# Mutating a nanobody against yeast proteasome subunit beta type-1

The starting design was a 124-residue nanobody modelled against a helical face of proteasome subunit beta type-1 from Saccharomyces cerevisiae. All structures and binding effects described here were computed, and none was measured.

Target sequence: TSIMAVTFKDGVILGADSRTTTGAYIANRVTDKLTRVHDKIWCCRSGSAADTQAIADIVQYHLELYTSQYGTPSTETAASVFKELCYENKDNLTAGIIVAGYDDKNKGEVYTIPLGGSVHKLPYAIAGSGSTFIYGYCDKNFRENMSKEETVDFIKHSLSQAIKWDGSSGGVIRMVVLTAAGVERLIFYPDEYEQL

Starting nanobody: EVQLVESGGGLVQPGGSLRLSCAASGFTLRRYDMGWFRQAPGQEREFVALILGILDVTDYSDSAKGRFTISRDNAKNTVYLQMNSLKPEDTGVYFCAAESLLRRGPPGEDFQYWGQGTQVTVSS

Predicted starting complex, target first:
């Protein structure tokens, strides 16, 4: 699995590969690892597909109930719910999660929750087995306040390299763009990203 | 072993107040969503109030809103239901229930753990 989220000038973009493996076996070539928990609060899922899907469903329920009483949750509030679930249940979970969201007050934000259930706010985050191959590239090439196009290109190049070198990553590159204008889904196929 | 023990029920006149307590043992309260339900004779058990283990978000049935308040004291491992402006329609057995944070969905009869209940009678 190769996942990332990147803040940029107009918000935040989440990106992921689409490969799910059981050992060496490719169980799914078109997995959607980008999961909505609120209108403009999404997560990237790595680790156990079952564990991370259950966590996202529980977070979505909590945020729906929160919204009915208090209005739209902040990205930080959502990250806190993910963190409590991951931390309190870490012995029974294999979950590495990146939380990304947009609101007009705080703009785009990224929180990463590695195994063990700590939480870290970052300008961008990378995770999953494929992330080990792209730390250097991301450190060199990330800039604050990039344009949407620059950010899409940054994620595409990063995930293309992670997919190339990580046997557990592959398939299509999926992205979700969160801005004031709304939510946009993007997809990139090997024919495009392999030529980078 | 998980146990839930309700107390504080009794007979009260309409317009009166009661405070129910639910003492939990065998688990840490903040690892669970906690709820109150009630059952009148010949009726199905109905949702009254919920407090989530995370963010202390609360929810109430339409009949409880504005009159009842759910709260918790993590130090005492106890959940409370403050019931004000009681009506004869509030008469029934009140049950405390607990559901793990890893369980999902709305409140319902599928909670993992239930107390034995405490009787509340509101009569003039």
């Amino acid at each position: 699995t190769s996942i990332m989220a990147v803040t940029f000038k107009d918000g935040v973009i989440l990106g992921a590969d689409s490969r799910t493996t059981t050992g060496a076996y490719i169980a799914n070539r078109v997995t959607d690892k980008l999961t909505r928990v609120h209108d403009k609060i999404w997560c990237c899922r790595s680790g156990s597909a079952a564990d991370t899907q259950a966590i996202a469903d529980i977070v979505q329920y909590h945020l729906e109930l929160y919204t009915s009483q208090y209005g739209t949750p902040s990205t930080e509030t959502a990250a806190s719910v993910f963190k409590e679930l991951c931390y309190e249940n870490k012995d029974n979970l294999t979950a590495g999660i990146i939380v990304a969201g947009y609101d007009d007050k705080n703009k785009g934000e990224v929180y990463t929750i590695p195994l063990g259930g700590s939480v870290h706010k970052l300008p961008y985050a990378i995770a999953g087995s494929g992330s080990t191959f792209i730390y250097g590239y991301c450190d060199k090439n990330f800039r604050e306040n990039m344009s949407k196009e620059e950010t899409v290109d940054f994620i595409k190049h990063s995930l293309s390299q992670a997919i190339k070198w990580d046997g557990s990553s592959g398939g299509v590159i999926r992205m979700v763009v969160l801005t004031a204008a709304g939510v946009e889904r993007l997809i990139f196929y090997p024919d495009e990203y392999e030529q980078l | 072993e998980v146990q839930l023990v309700e107390s504080g029920g009794g007979l009260v006149q309409p317009g009166g107040s009661l405070r129910l307590s639910c003492a939990a043992s065998g688990f840490t309260l903040r690892r669970y969503d906690m709820g109150w339900f009630r059952q009148a004779p010949g009726q199905e058990r109905e949702f009254v109030a919920l407090i989530l283990g995370i963010l202390d978000v609360t929810d109430y049935s339409d009949s409880a809103k504005g009159r009842f308040t759910i709260s918790r004291d993590n130090a005492k491992n106890t959940v409370y239901l403050q019931m004000n402006s009681l009506k004869p329609e509030d008469t029934g057995v009140y049950f405390c229930a607990a559901e793990s944070l890893l369980r999902r969905g709305p409140p319902g009869e599928d909670f993992q753990y239930w107390g034995q209940g405490t009787q509340v009678t509101v009569s003039s």

Numbering runs sequentially along each chain, without an antibody scheme. CDR2 supplied a largely hydrophobic core: Leu52 lay against target His62 and Leu65, Ile54 against target Val81, Glu84 and Leu85, Leu55 against target Thr77 and Val81, and Val57 against target Leu65 and Tyr66. Binder Thr58 made a backbone hydrogen bond to target Gln69, and binder Asp59 leaned on target Leu65. In CDR1, Arg31 formed a salt bridge with target Glu88. In CDR3, Leu102 met target Asn89 and Pro107 met target Tyr61.

Each trial mutated the working design, meaning the best nanobody so far.

## Trial 1: D56G and R104Y

Against the working design, the D56G and R104Y variant lost on predicted affinity. Binder position 56 only grazed target Tyr70 before and after, while Tyr104 settled against target Ile58, which the arginine had merely brushed. That added packing does not explain the loss.

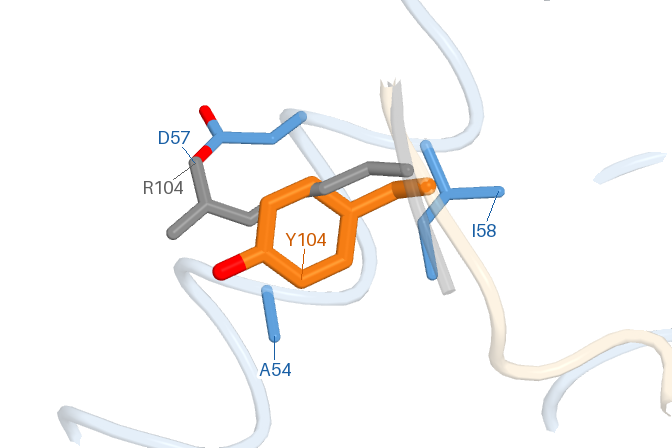
R104Y, with the old side chain gray, the new one orange, and target Ala54, Asp57 and Ile58 blue. Dashes in these pictures mark polar contacts in a single prediction; a bond that most other predictions lack is treated as absent in the text.

## Trial 2: R103Y and P106I

R103Y with P106I made the predicted interaction weaker. Binder Arg103 and Pro106 had only skimmed target Ile58 and Tyr61, respectively. The variant could not be placed reliably on the target, leaving the cause open.

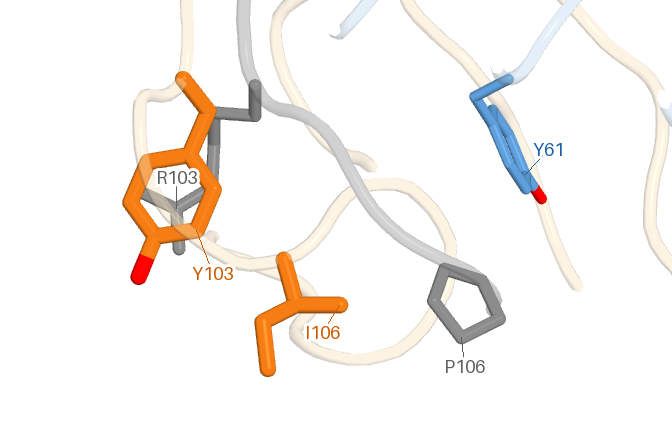
R103Y and P106I beside target Tyr61.

## Trial 3: R103K and P106R

R103K and P106R were evaluated together, and the computed call was neutral. Binder Lys103 stayed at the fringe of the site, whereas Arg106 lay against target Tyr61 and formed a salt bridge with target Glu64. Binder Arg30 paired with target Glu84 but also approached target Lys83, a repulsion that may have offset some gain. Neither mutation was kept.

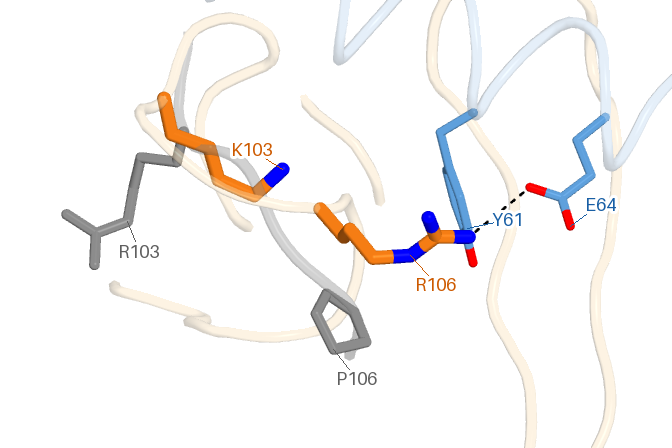
P106R and R103K near target Tyr61 and Glu64, with the old binder overlaid on the new pose.

## Trial 4: R31K and L52H

The R31K and L52H variant lost to the working design on modelled affinity, and no dependable pose emerged. Lysine keeps the charge that paired with target Glu88 but has less reach, and histidine brings polarity where leucine had covered target His62 and Leu65. Either could have been responsible.

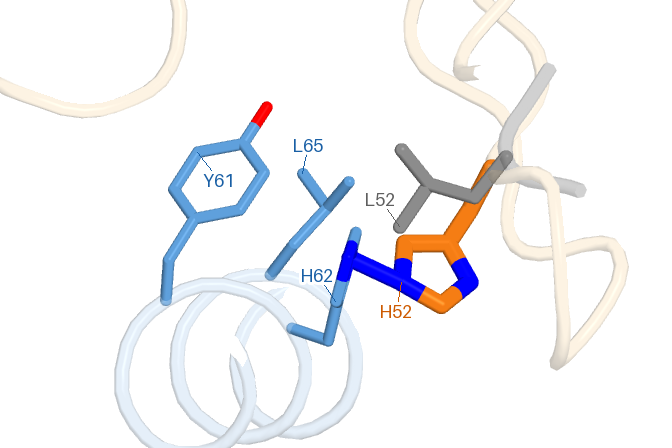
L52H beside target Tyr61, His62 and Leu65.

## Trial 5: I54L and P106V

I54L with P106V made the predicted interaction much weaker. Binder Ile54 had nestled among target Val81, Glu84 and Leu85, so its branching may matter as well as its hydrophobicity. However, the variant's pose was uncertain, and removing a CDR3 proline could also have contributed.

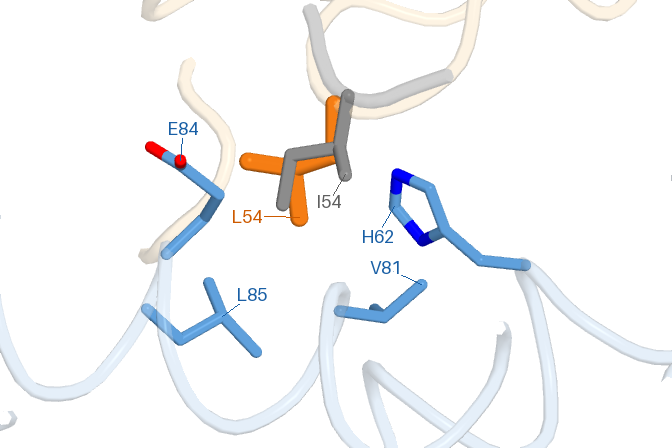
I54L among target His62, Val81, Glu84 and Leu85.

## Trial 6: L101I, R104Y and G108P

For L101I, R104Y and G108P together, the computed call was strongly unfavorable. Binder Leu101 and Arg104 had made only glancing contacts around target Ile58, and binder Gly108 had made no persistent one. The variant had no trustworthy pose, so a disturbed CDR3 conformation is only a guess.

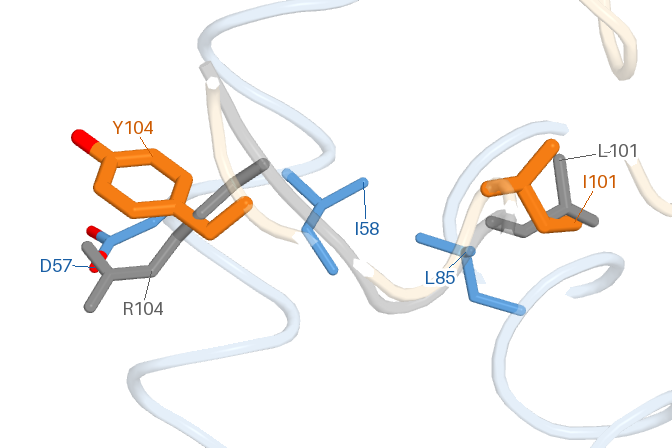
R104Y and L101I near target Asp57, Ile58 and Leu85.

## Trial 7: D33N, L101I and P107G

The D33N, L101I and P107G variant probably lost on predicted affinity. Binder position 33 remained marginal at target His62, and Ile101 sat more firmly on target Leu85 than leucine had. Binder Gly107 gave up the proline's contact with target Tyr61 and may have loosened the loop, though the three effects cannot be separated.

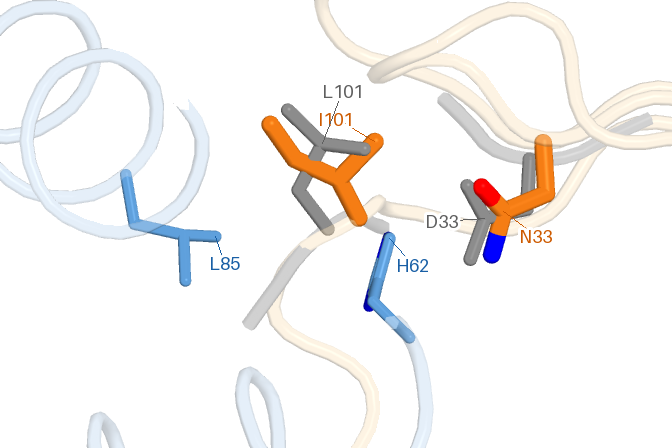
L101I and D33N with target Leu85 and His62.

## Trial 8: V57P, L101I, R104L and P106R

Together, V57P, L101I, R104L and P106R made the modelled interaction weaker. Binder Pro57 retained the valine's contacts with target Leu65 and Tyr66, and Leu104 reached target Ile58, Asn89 and Leu93. Binder Ile101 and Arg106 touched only lightly. Meanwhile, binder Leu55 came off target Val81 and binder Leu102 shifted from target Asn89 to Glu88, suggesting that new packing came at the expense of old.

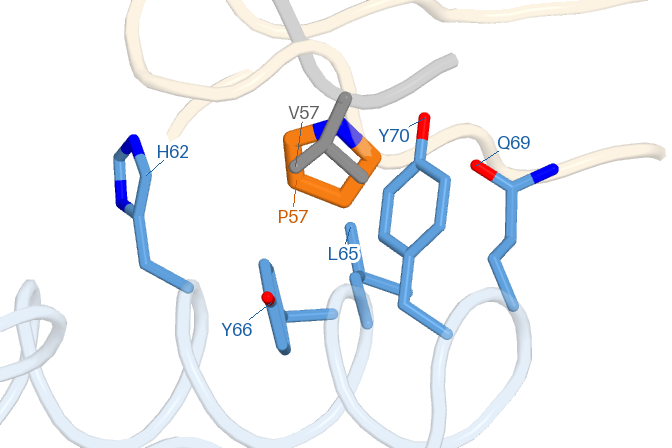
V57P beside target Leu65, Tyr66 and their neighbors.

## Trial 9: G53A, D56G and P107G

The predicted effect of G53A, D56G and P107G was neutral, so the starting design stayed. None of the new residues held a lasting contact, and binder position 107 again let go of target Tyr61, suggesting that this contact was dispensable. Binder Arg31 traded its salt bridge for hydrogen bonds to the target's Glu88 backbone and Asn89.

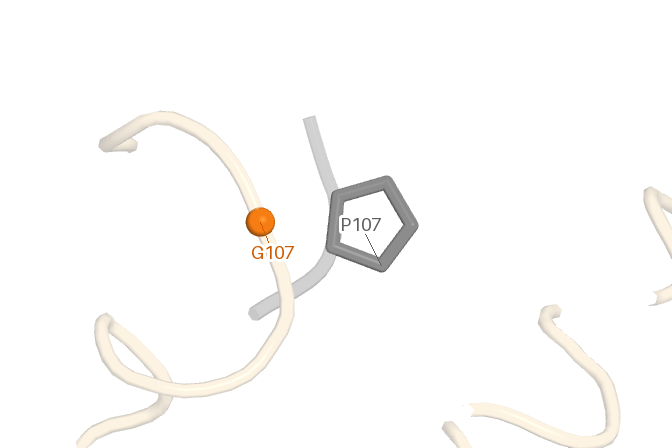
P107G with the old binder overlaid on the new pose and no target residue close enough to draw.

## Trial 10: V57P, L101I, R104Y and P106R

The V57P, L101I, R104Y and P106R variant won on predicted affinity and became the working design. Binder Pro57 still covered target Leu65 and Tyr66, Ile101 rested on target Leu85, and Arg106 had no stable partner. Binder Tyr104 hydrogen-bonded to target Asp51 and lay against target Ala54, while binder Arg103 closed onto target Ile58.

This variant differed from that of trial 8 only at position 104, so tyrosine was preferred to leucine here, plausibly because it offers a longer surface tipped with a hydroxyl. Context evidently mattered, since R104Y had also appeared in the losing variants of trials 1 and 6.

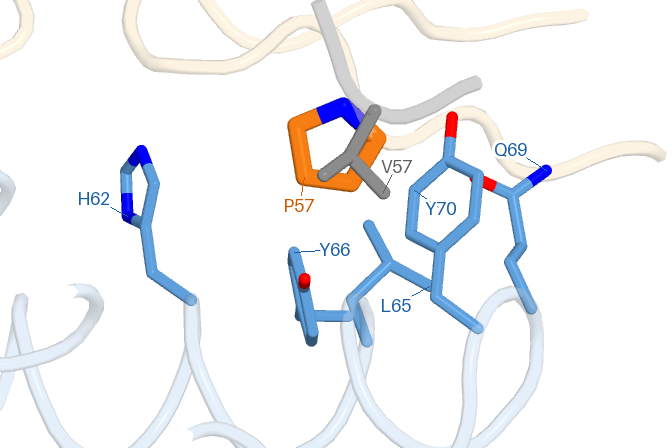
V57P with target His62, Leu65, Tyr66, Gln69 and Tyr70.

## Trial 11: D56F, I101V and L102Q

Relative to the new working design, D56F, I101V and L102Q made the predicted interaction much weaker, with no reliable pose. Valine shortened the side chain resting on target Leu85, glutamine replaced a leucine lying against target Asn89 and Leu93, and phenylalanine added bulk near target Gln69 and Tyr70. Lost hydrophobic packing and crowding are both possible causes.

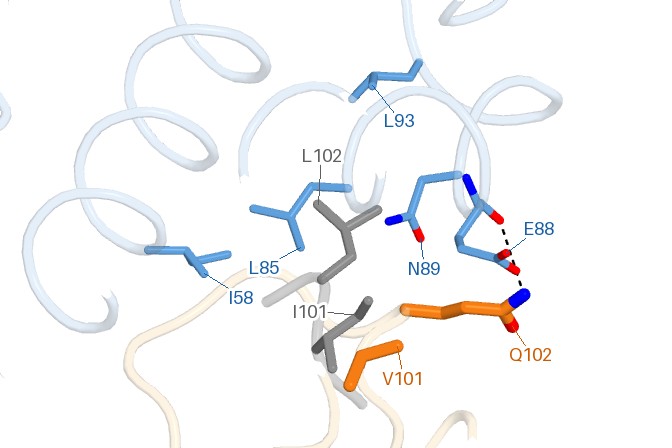
L102Q and I101V near target Leu85, Asn89 and Leu93.

## Trial 12: R31N, L55F, R106I and P107V

For R31N, L55F, R106I and P107V, the computed call was strongly unfavorable. Asparagine removed the charge that paired with target Glu88, and phenylalanine may have been too large for the leucine's place against target Tyr66 and Val81. With CDR3 also altered and the pose unresolved, no single mutation can be blamed.

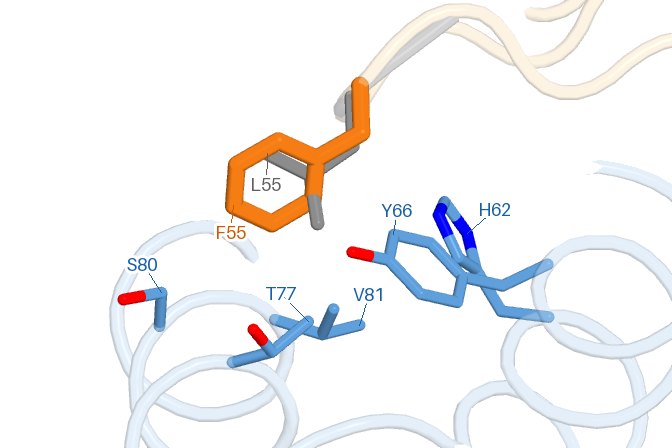
L55F among target His62, Tyr66, Thr77, Ser80 and Val81.

## Trial 13: D56G, P57V, Y104R and P107S

The D56G, P57V, Y104R and P107S variant lost on modelled affinity. Binder Gly56 stayed peripheral, and Val57 kept the proline's contacts while adding target Tyr70. Binder Arg104 exchanged target Asp51 and Ala54 for a salt bridge with target Asp57 and packing against target Ile58. Binder positions 52 and 107 both left target Tyr61, and binder Thr58 lost a hydrogen bond to target Gln69. These losses may have outweighed the new charge pair.

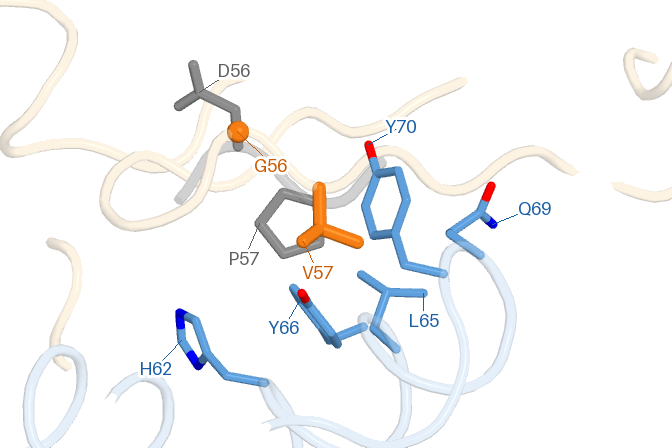
P57V and D56G near target Leu65, Tyr66, Gln69 and Tyr70.

## Trial 14: R30S and P57V

R30S with P57V made the predicted interaction neither stronger nor weaker, and the pair was not kept. Binder position 30 had no persistent partner either way, and Val57 covered target Leu65 and Tyr66 as proline had. That patch seemed to accept either compact nonpolar residue.

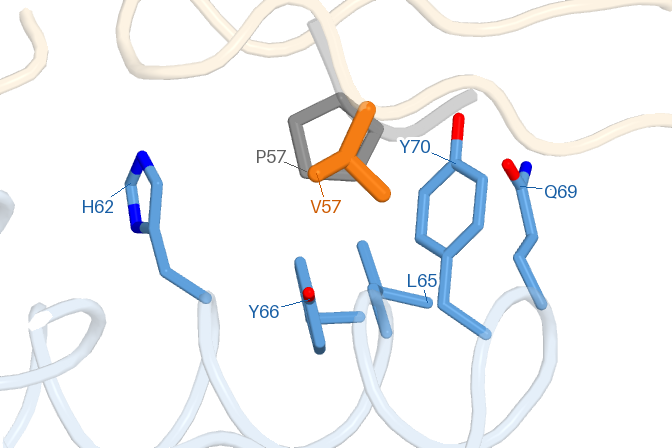
P57V beside target Leu65, Tyr66 and their neighbors.

## Trial 15: L29V, D56G and D110V

L29V, D56G and D110V received a favorable computed call, and all were carried forward. Binder positions 29 and 110 made no lasting contact, and Gly56 only brushed target His62 and Tyr70. Its neighbors Leu55 and Pro57 both gained packing against target His62, while binder Arg103 left target Ile58. Glycine may have let this proline-containing loop settle closer, but D56G was never tested alone, and earlier variants containing it had not improved.

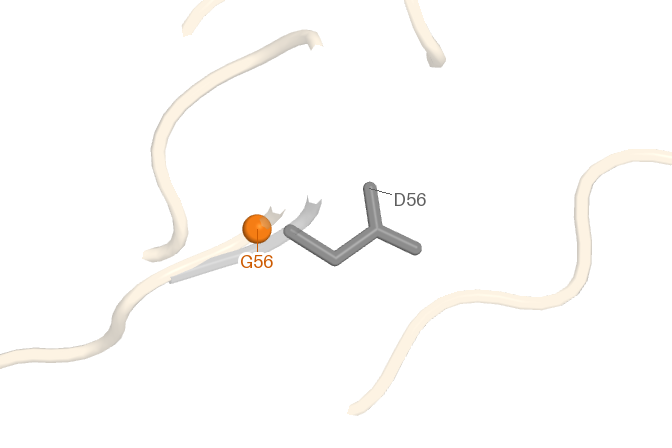
D56G, with no target residue close enough to draw.

## Trial 16: G108P and F111Y

The G108P and F111Y variant won on predicted affinity and became the working design. Neither position engaged the target steadily, before or after. Binder Tyr104 moved from target Ala54 onto target Ile58 and Tyr61, as binder Pro107 released target Tyr61 and binder Leu102 released target Leu93. The benefit was presumably indirect, through a reshaped CDR3.

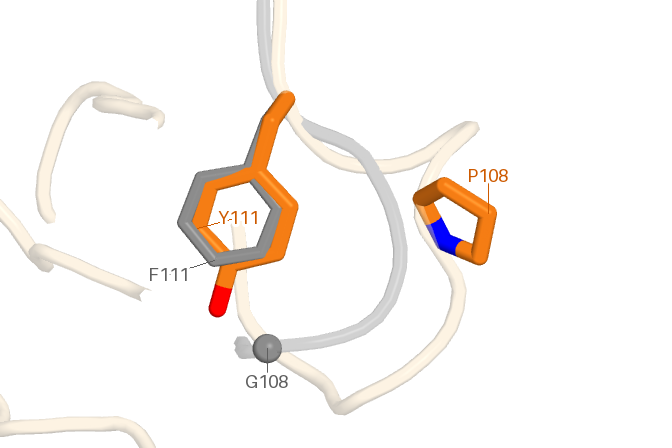
G108P and F111Y with the old binder overlaid on the new pose and no target residue within drawing range.

## Trial 17: G53A, G56D, Y104R and P108E

G53A, G56D, Y104R and P108E together made the modelled interaction much weaker. Binder Arg104 lost the tyrosine's hold on target Ile58 and Tyr61, although binder Glu108 now hydrogen-bonded to the latter. Binder Ala53 and Asp56 contributed little contact. Target His62 gained binder Ile54 but lost binder Leu55, and the working design's salt bridge from Arg30 to target Glu84 disappeared. The damage may therefore have spanned all three loops.

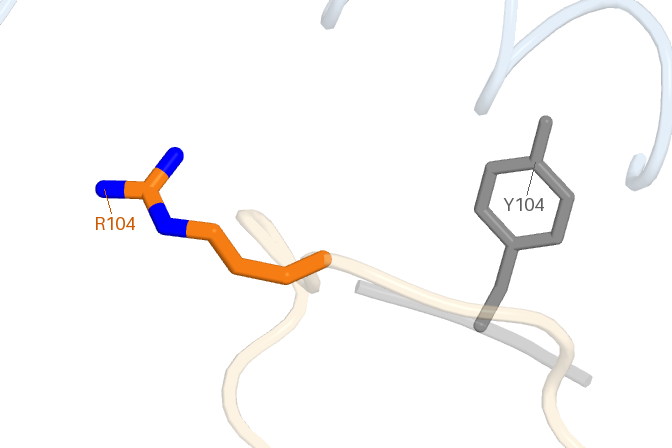
Y104R with the old binder overlaid on the new pose and no target residue near enough to show.

## Trial 18: R30S, G53A, Y104R and P107S

For R30S, G53A, Y104R and P107S, the computed call was strongly unfavorable. Binder Ser30 could not keep the salt bridge with target Glu84, and binder Ala53 and Ser107 made no stable contacts. Binder Arg104 did lie against target Asp57, Ile58 and Tyr61, so simple detachment there cannot explain both this loss and the previous one. In both, binder Arg31 lost packing against target Glu88 and binder Leu55 left target His62, hinting at a shared shift in how the nanobody sat.

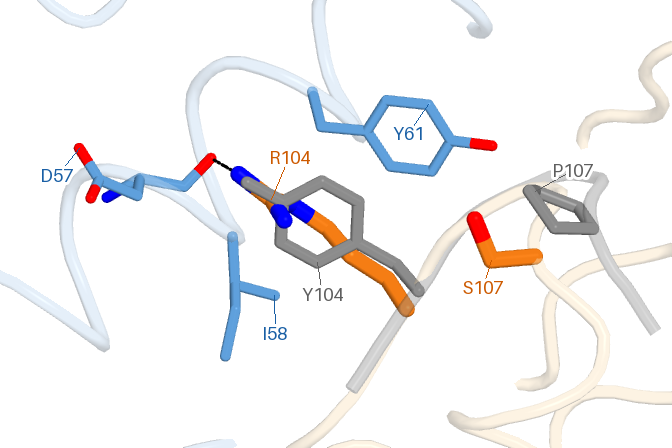
Y104R and P107S near target Asp57, Ile58 and Tyr61.

## The final design and what the predictions favor

The best design came from trial 16 and was predicted to bind far better than the start. It carried L29V, D56G, V57P, L101I, R104Y, P106R, G108P, D110V and F111Y, and its interface was modelled with confidence.

Final nanobody: EVQLVESGGGLVQPGGSLRLSCAASGFTVRRYDMGWFRQAPGQEREFVALILGILGPTDYSDSAKGRFTISRDNAKNTVYLQMNSLKPEDTGVYFCAAESILRYGRPPEVYQYWGQGTQVTVSS

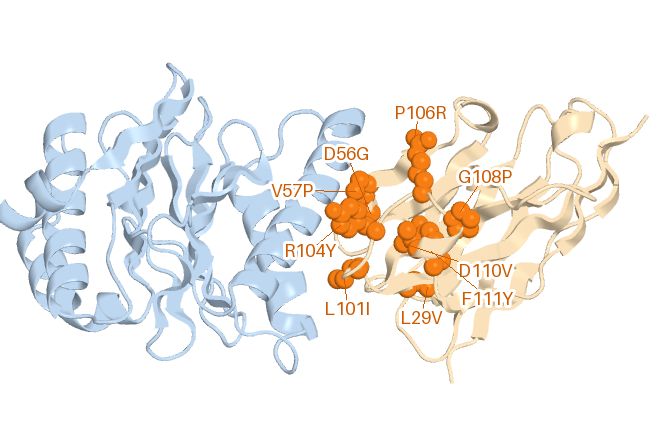
The final complex, with the target pale blue, the binder pale orange and side chains that differ from the start as orange spheres.

The predictions favor an aliphatic CDR2 core, with Leu52, Ile54, Leu55 and proline or valine at 57 covering the target patch around His62, Leu65, Tyr66, Val81 and Leu85. At its edges, they favor hydrogen bonds from binder Thr58 to target Gln69, and binder arginines at 30 and 31 facing target Glu84 and Glu88, although Arg30 appeared replaceable in a design where it had no partner. In CDR3, they favor aliphatic residues at 101 and 102 against target Leu85 and Asn89 and, given a suitable surrounding loop, tyrosine at 104 against target Ile58 and Tyr61.

They argue against disturbing binder Arg31, Leu52, Ile54, Leu55 or Leu102, and against returning Tyr104 to arginine. Every variant that did so fared worse, though always with other mutations present. Extra contacts alone did not ensure better predicted binding, and some gains came with mutations that scarcely touched the target, so loop shape probably matters alongside the contacting side chains.